Side chain swaps in a nanobody against hydantoin utilization protein C

The target is hydantoin utilization protein C from Actinomycetes. Its site combines several strands with neighboring loops.

Target sequence: MCLGIPGQVVRMLEGYGGQLALVDVAGEHRKVNIGMLPEETFARGDWVIIHMGFVVEKTDKAGAAAAMSGLKLMGTGIGIEDPP

Starting nanobody (VHH) sequence: EVQLVESGGGVVQPGGSLRLSCAASGFTVSEYHMYWYRQAAGIERELIASILTDGSELYVKSVKGRFTISRDNSENTMYLQMNSLRAEDTGLYYCAKNDQPPDVWISGSGPYEIYWGQGTLVTVSS

Folding the sequences together gives this model.
Amino acid sequence: MCLGIPGQVVRMLEGYGGQLALVDVAGEHRKVNIGMLPEETFARGDWVIIHMGFVVEKTDKAGAAAAMSGLKLMGTGIGIEDPP
Amino acid sequence: EVQLVESGGGVVQPGGSLRLSCAASGFTVSEYHMYWYRQAAGIERELIASILTDGSELYVKSVKGRFTISRDNSENTMYLQMNSLRAEDTGLYYCAKNDQPPDVWISGSGPYEIYWGQGTLVTVSS
Repeated sequence: MCLGIPGQVVRMLEGYGGQLALVDVAGEHRKVNIGMLPEETFARGDWVIIHMGFVVEKTDKAGAAAAMSGLKLMGTGIGIEDPP
Repeated sequence: EVQLVESGGGVVQPGGSLRLSCAASGFTVSEYHMYWYRQAAGIERELIASILTDGSELYVKSVKGRFTISRDNSENTMYLQMNSLRAEDTGLYYCAKNDQPPDVWISGSGPYEIYWGQGTLVTVSS
């Protein structure tokens, strides 16, 4: 079971068919692939859950905070967490 | 040197099947996330399927249930099995990898490069 990493969209990146976005993850900007959710729209300020460089879920501030709390409970490693 | 060579494209009737192959050299396919993209005329390339280093398979909604991505590590080759093909699946199909390792994060300020093959054409028409 994979634990998702929360982030907040900074902007979409040009090139790559619109498949990359710049996402703020804990104060660092990362390139993340949003192409698995082509039906979703992404804009600055949107909250996302990231797995292995891909956005797997669009969420809100509360969902991102919950994901961050789970990561902090597990320390600095991104470990596999059993399902709830 | 990284090379990706697609093959298996062709002309097929609606409802038909094709299997695309992506022969890789210069790297080990199981060590990177691998991708299939397609490009219809006049449209930007769109990501349609990914196989991640942990074996997870991701698909966009439009192909989920019809296409299957896989890899054969002994042949260093990725595949895309396409079933129930439709006219809208017509396009040039590319396999791809990025140059970044699969660890969690690709730096926003760092280099980011996608290596592409030359593509293989799939035409679905009656």

The target's strands contribute L20, L22, H29, R30, K31, N33, H51, F54 and V56, and its loops contribute C2, Y16, Q19, G35, M36, P38, E39, M52 and G53. Numbering runs sequentially along each chain and follows no antibody scheme.

Every structure and every change in binding here comes from computation, and none has been checked by experiment. Each trial makes its swaps in the best design so far, beginning with the starting nanobody, which has no reliable modelled position on the target.

1. Problem: Is the predicted effect of G108A, in CDR3, on affinity positive, negative, or null? Solution: Positive, and the swap is carried forward. The binder now takes a definite pose, with A108 resting against target L22 and forming a backbone-to-backbone hydrogen bond with target H29. Alanine adds a methyl group and is less flexible than glycine, so it may both fill a little space and steady the loop.

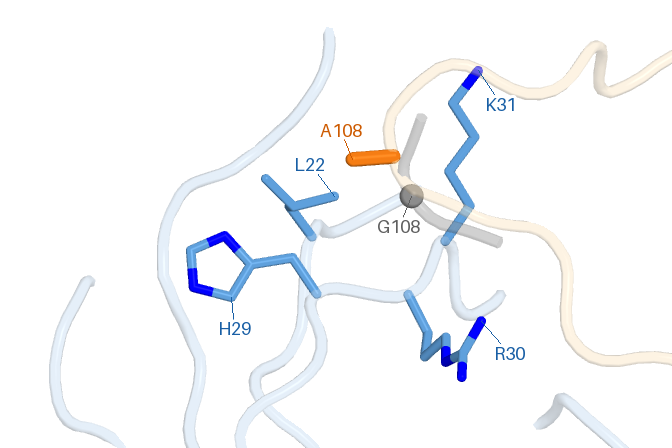
G108A beside target L22, H29, R30 and K31, with old side chains in gray, new ones in orange and target residues in blue. Here and below, any dashes link polar atoms that lie close in one sampled model; a bond that most other predictions lack is treated as absent in the text.

2. Problem: Should we prioritize L58I in CDR2 with I106T in CDR3 when choosing binders to make? Solution: No; predicted binding falls sharply. Binder L58 lies against target M36 and F54, while binder I106 packs against target K31 and pairs with its backbone. The variant cannot be placed reliably. Isoleucine branches closer to the backbone than leucine, and threonine gives up nonpolar surface, so either could spoil the fit.

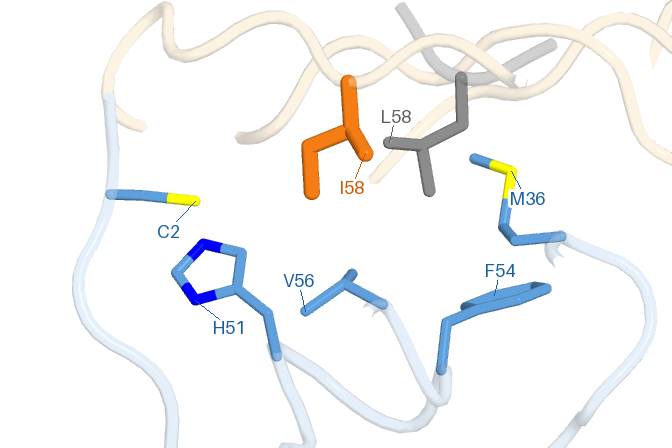
L58I among target C2, M36, H51, F54 and V56.

3. Problem: Which is predicted to bind more strongly, the best design so far or a variant with P102M and A108W in CDR3? Solution: The best design so far. Binder P102 only grazes target M52, while binder A108 meets target L22 and H29. After the swaps the pose is uncertain. Tryptophan may be too bulky for alanine's place, or losing proline may loosen the loop.

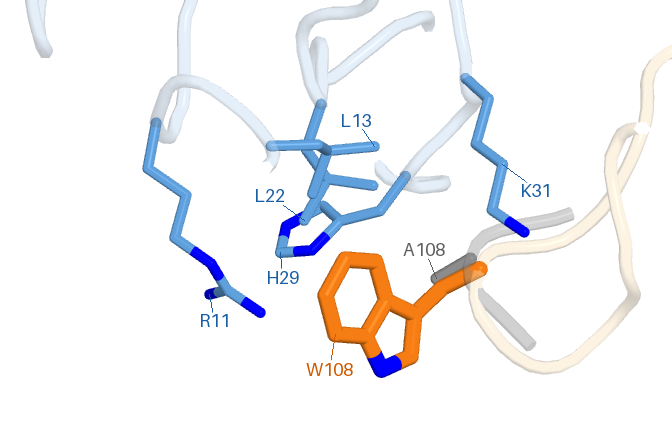
A108W near target R11, L13, L22, H29 and K31.

4. Problem: Are L58Y, W105F and I106P likely to make the binder stickier? Solution: No, it is predicted to be less sticky. Binder W105, in CDR3, contacts target I5, V25, R30, I50 and I80, and hydrogen bonds to the I80 backbone. With the swaps, no dependable pose remains. Phenylalanine lacks tryptophan's ring NH, proline has no backbone NH to offer target K31, and tyrosine may crowd target M36 and F54. Any of these could contribute.

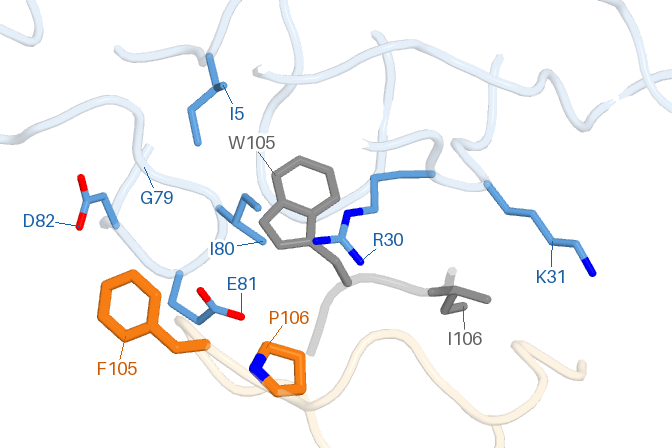
W105F and I106P laid onto the earlier pose, near target I5, R30, K31 and I80.

5. Problem: Is the combined effect of L52W and Y59V in CDR2 and E113W in CDR3 positive, negative, or null? Solution: Negative for predicted affinity. Binder L52 sits against target M52 and F54, whereas binder Y59 and E113 merely brush target M36 and Y16, respectively. The variant's placement is unresolved. Crowding at position 52 is plausible, but the swaps are not tested separately.

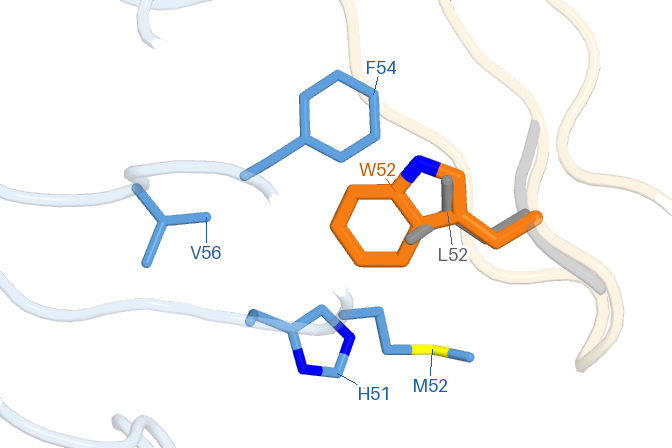
L52W laid onto the earlier pose, with target H51, M52, F54 and V56.

6. Problem: Does D54Y, in CDR2, deserve priority? Solution: No; computed binding drops steeply. Binder D54 lies against target M52, and with tyrosine there the model finds no convincing pose. An aromatic ring often suits a methionine neighbor, but this single swap suggests that the position needs aspartate's small size, its charge, or its ability to support a turn.

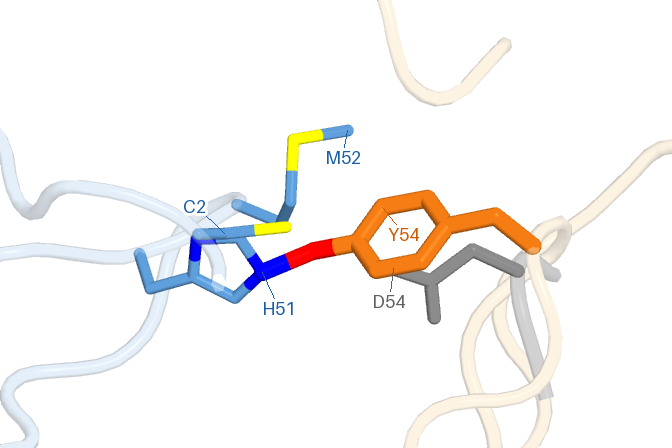
D54Y beside target C2, H51 and M52.

7. Problem: How does a variant with S50V in CDR2 and Y112W in CDR3 rank against the best design so far? Solution: It is predicted to bind more weakly. Binder S50 lightly touches target M36 and F54. Binder Y112 packs against target Y16 and L20, hydrogen bonds to target N33, and bonds to Y16 through its own backbone. The variant has no trustworthy pose. Losing the tyrosine hydroxyl may matter, although valine could also fit poorly.

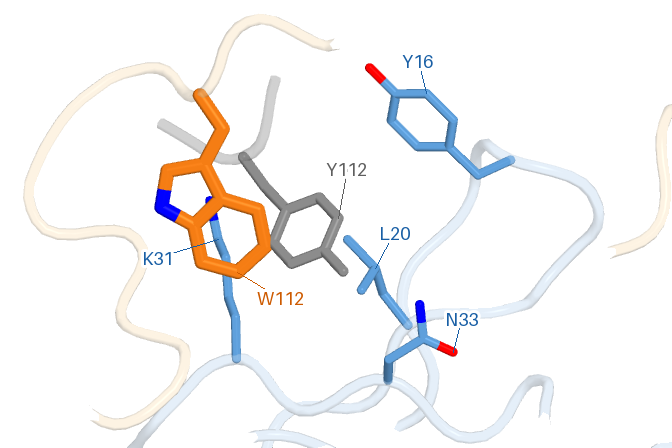
Y112W laid onto the earlier pose, among target Y16, L20, K31 and N33.

8. Problem: Is L52V likely to make the binder stickier? Solution: No, predicted binding is about the same, and leucine stays. Valine keeps the packing against target M52 and F54, although elsewhere binder I114 loses contact with target Y16. A somewhat smaller aliphatic side chain appears sufficient to cover this nonpolar patch.

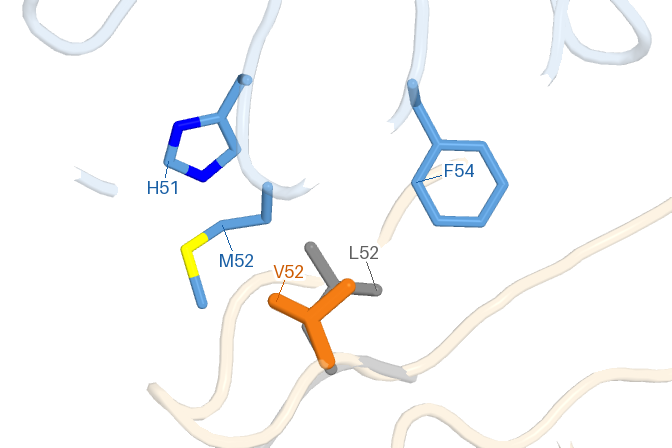
L52V next to target H51, M52 and F54.

9. Problem: Do W105I and E113D have a positive, negative, or null effect on modelled affinity? Solution: Negative. Binder W105 spans a largely nonpolar patch including target I5, V25 and I80, while binder E113 hardly reaches target Y16. The variant settles into no clear pose. Isoleucine offers neither tryptophan's broad face nor its side chain hydrogen bond, making it the likelier cause, though E113D may share the blame.

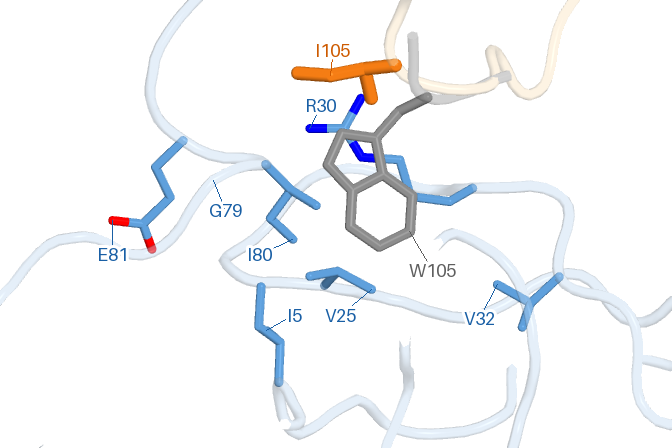
W105I near target I5, V25, R30, V32 and I80.

10. Problem: Should L58W be among the first binders we make? Solution: No; expected binding falls by a wide margin. Leucine fits against target M36 and F54, whereas tryptophan leaves the binder without a reliable placement. Both are hydrophobic, so the position seems to select for leucine's size and shape.

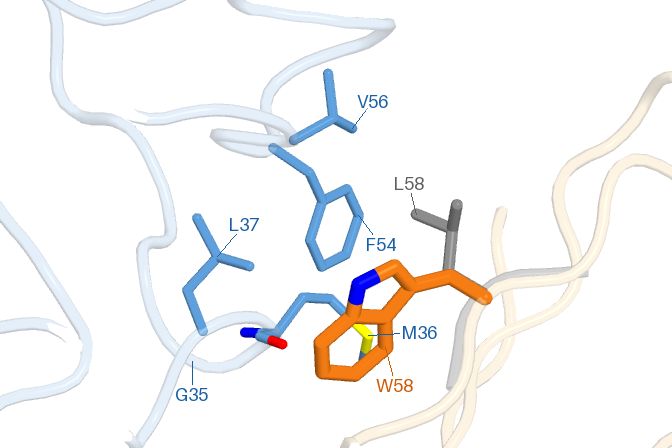
L58W laid onto the earlier pose, with target G35, M36, L37, F54 and V56.

11. Problem: Which is expected to hold the target more tightly, a variant with Y59A, E113L and I114E, or the best design so far? Solution: The best design so far. Binder Y59 and E113 make only glancing contacts with target M36 and Y16, while binder I114, in CDR3, packs against Y16. The variant's pose is uncertain. Trial 8 loses the I114 contact at no apparent cost, so that contact alone does not explain this result.

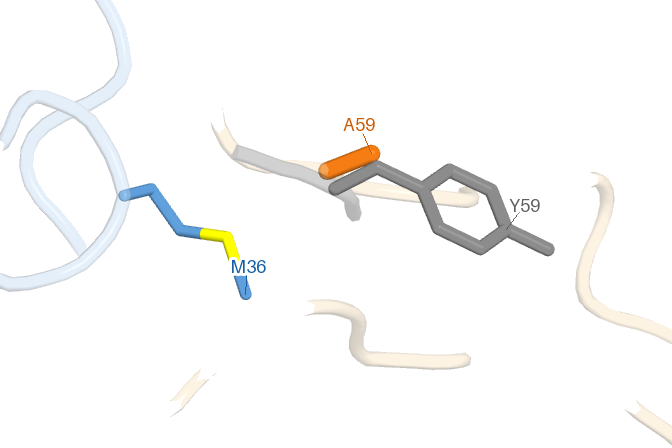
Y59A beside target M36.

12. Problem: Are D103E and I106Q, both in CDR3, likely to make the binder stickier? Solution: Yes, far stickier by prediction, and both are carried forward. Position 103 has no steady target contact before or after. Binder Q106 keeps the backbone pairing with target K31, and now also packs against target G53 and hydrogen bonds to its backbone. The backbones of binder W105 and S107 gain bonds to K31, and W105 leaves target V25, R30 and I50 for G53. Glutamine's amide suits the accessible backbone of a glycine and may help reseat the loop, although this trial cannot separate its effect from that of D103E.

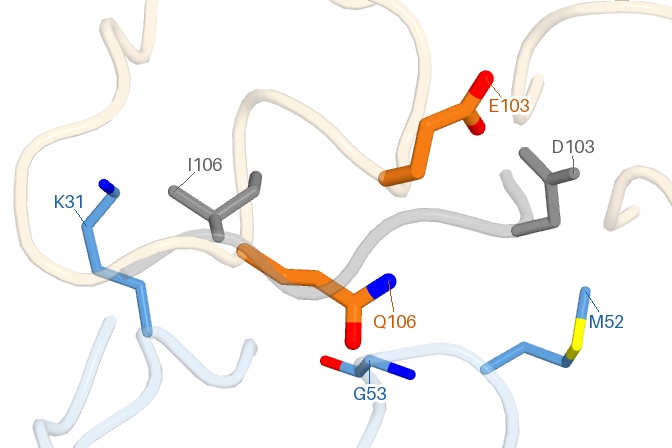
I106Q and D103E with target K31, M52 and G53.

13. Problem: Is the effect of V29F in CDR1, with A108V and P111S in CDR3, positive, negative, or null? Solution: Positive for computed affinity, and all three are carried forward. Binder V108 rests against target H29, as alanine does just before the swap, and adds a hydrogen bond from its backbone to target K31. Binder W105 also gains packing against target F54. Valine may favor a useful loop shape. Binder positions 29 and 111 make no lasting target contact in either design, but could act indirectly.

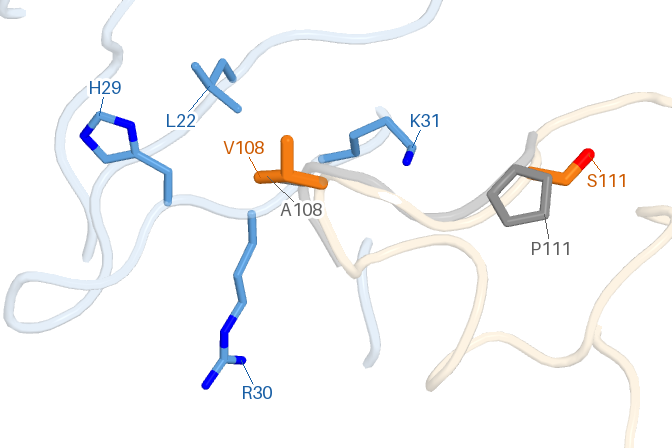
A108V and P111S with target L22, H29, R30 and K31.

14. Problem: Is S50K worth prioritizing? Solution: No; predicted binding is far weaker. Serine just skims target M36 and F54, and with lysine no credible pose emerges. A long, charged side chain probably finds too little room or water beside these nonpolar residues. A light contact need not mean that a position is free to vary.

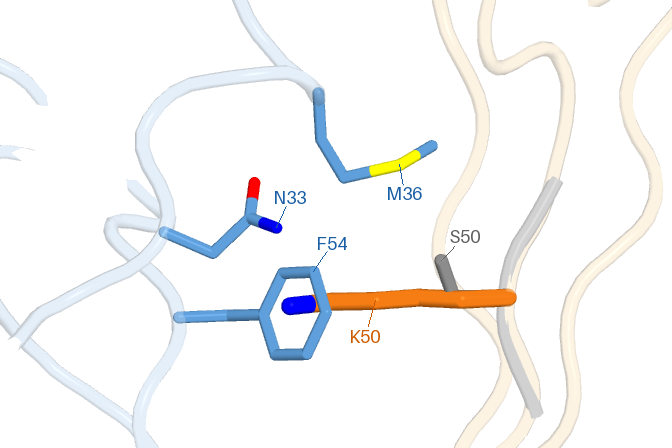
S50K laid onto the earlier pose, near target N33, M36 and F54.

15. Problem: How does L58N with the CDR3 swap G110V rank against the best design so far? Solution: Far below it in predicted binding. Binder L58 now covers target M36, F54 and V56, and the backbone of binder G110 hydrogen bonds to target K31. The variant cannot be positioned with confidence. Asparagine puts a polar group on a greasy patch, and valine may resist a backbone shape that glycine allows. Either or both could be responsible.

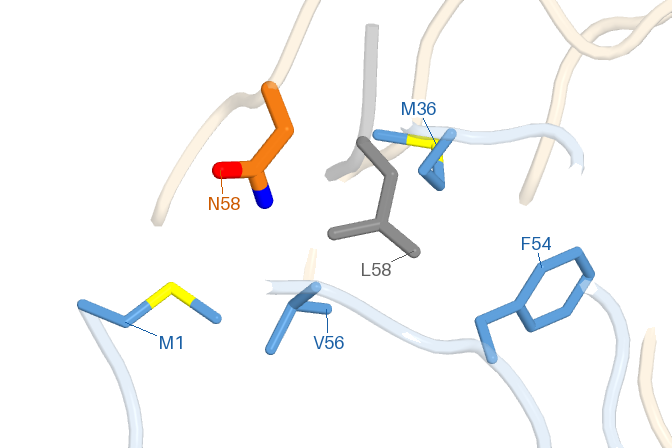
L58N among target M1, M36, F54 and V56.

16. Problem: Is Q106D likely to make the binder stickier? Solution: No, it is modelled as much less sticky. Aspartate retains the backbone pairing with target K31 but loses both the hydrogen bond and the packing at target G53. It is shorter than glutamine and its charged side chain cannot donate to a backbone carbonyl. Isoleucine also lacks the G53 contacts, which supports the inference that glutamine's reach and amide matter.

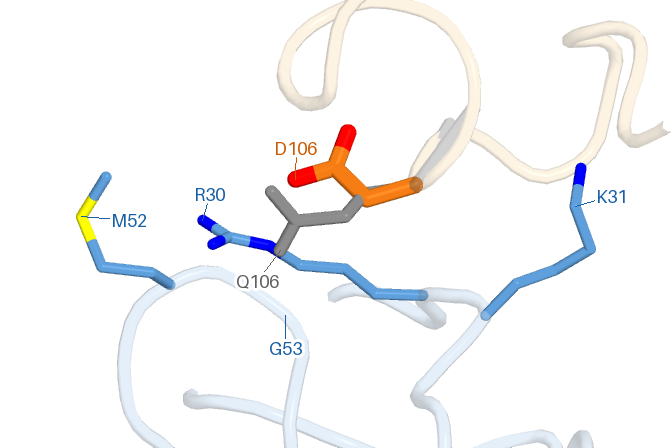
Q106D beside target R30, K31, M52 and G53.

The best design overall comes from trial 13. It differs from the start by V29F, D103E, I106Q, G108V and P111S, has a confidently modelled interface, and is predicted to bind far better.

Final sequence: EVQLVESGGGVVQPGGSLRLSCAASGFTFSEYHMYWYRQAAGIERELIASILTDGSELYVKSVKGRFTISRDNSENTMYLQMNSLRAEDTGLYYCAKNDQPPEVWQSVSGSYEIYWGQGTLVTVSS

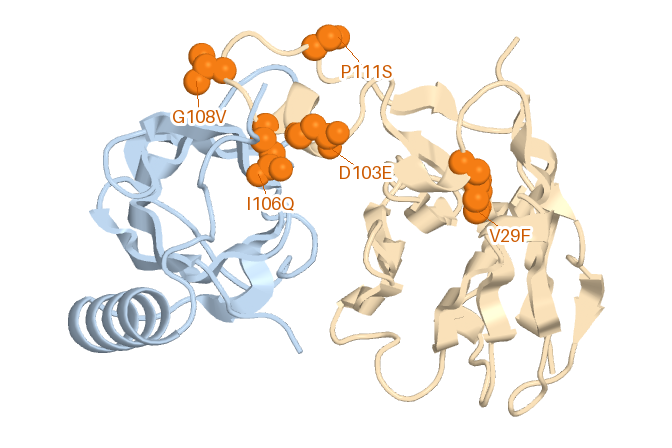
The whole final complex, with the target in pale blue, the binder in pale orange, and side chains that differ from the start as orange spheres.

What, then, does this target want? Around target K31 and G53, the predictions favor a CDR3 that offers its backbone for hydrogen bonding: binder W105, Q106, S107, V108 and G110 all bond to K31 this way. They favor glutamine at 106 to reach G53 and a compact nonpolar residue at 108 against target H29. Binder W105 lies on target G53 and F54, and binder Y112 meets target Y16, L20 and N33. Both aromatics look worth keeping, though each is replaced only alongside other swaps.

Over target M36, M52, F54 and V56, the predictions favor modest side chains in CDR2: leucine at 58, leucine or valine at 52, serine at 50, and aspartate at 54, which joins binder S56 in hydrogen bonding to target H51. Binder H33, Y35, L47 and V60 complete this face but are untested. The predictions argue most clearly against tryptophan at binder position 58, tyrosine at 54, lysine at 50 and aspartate at 106.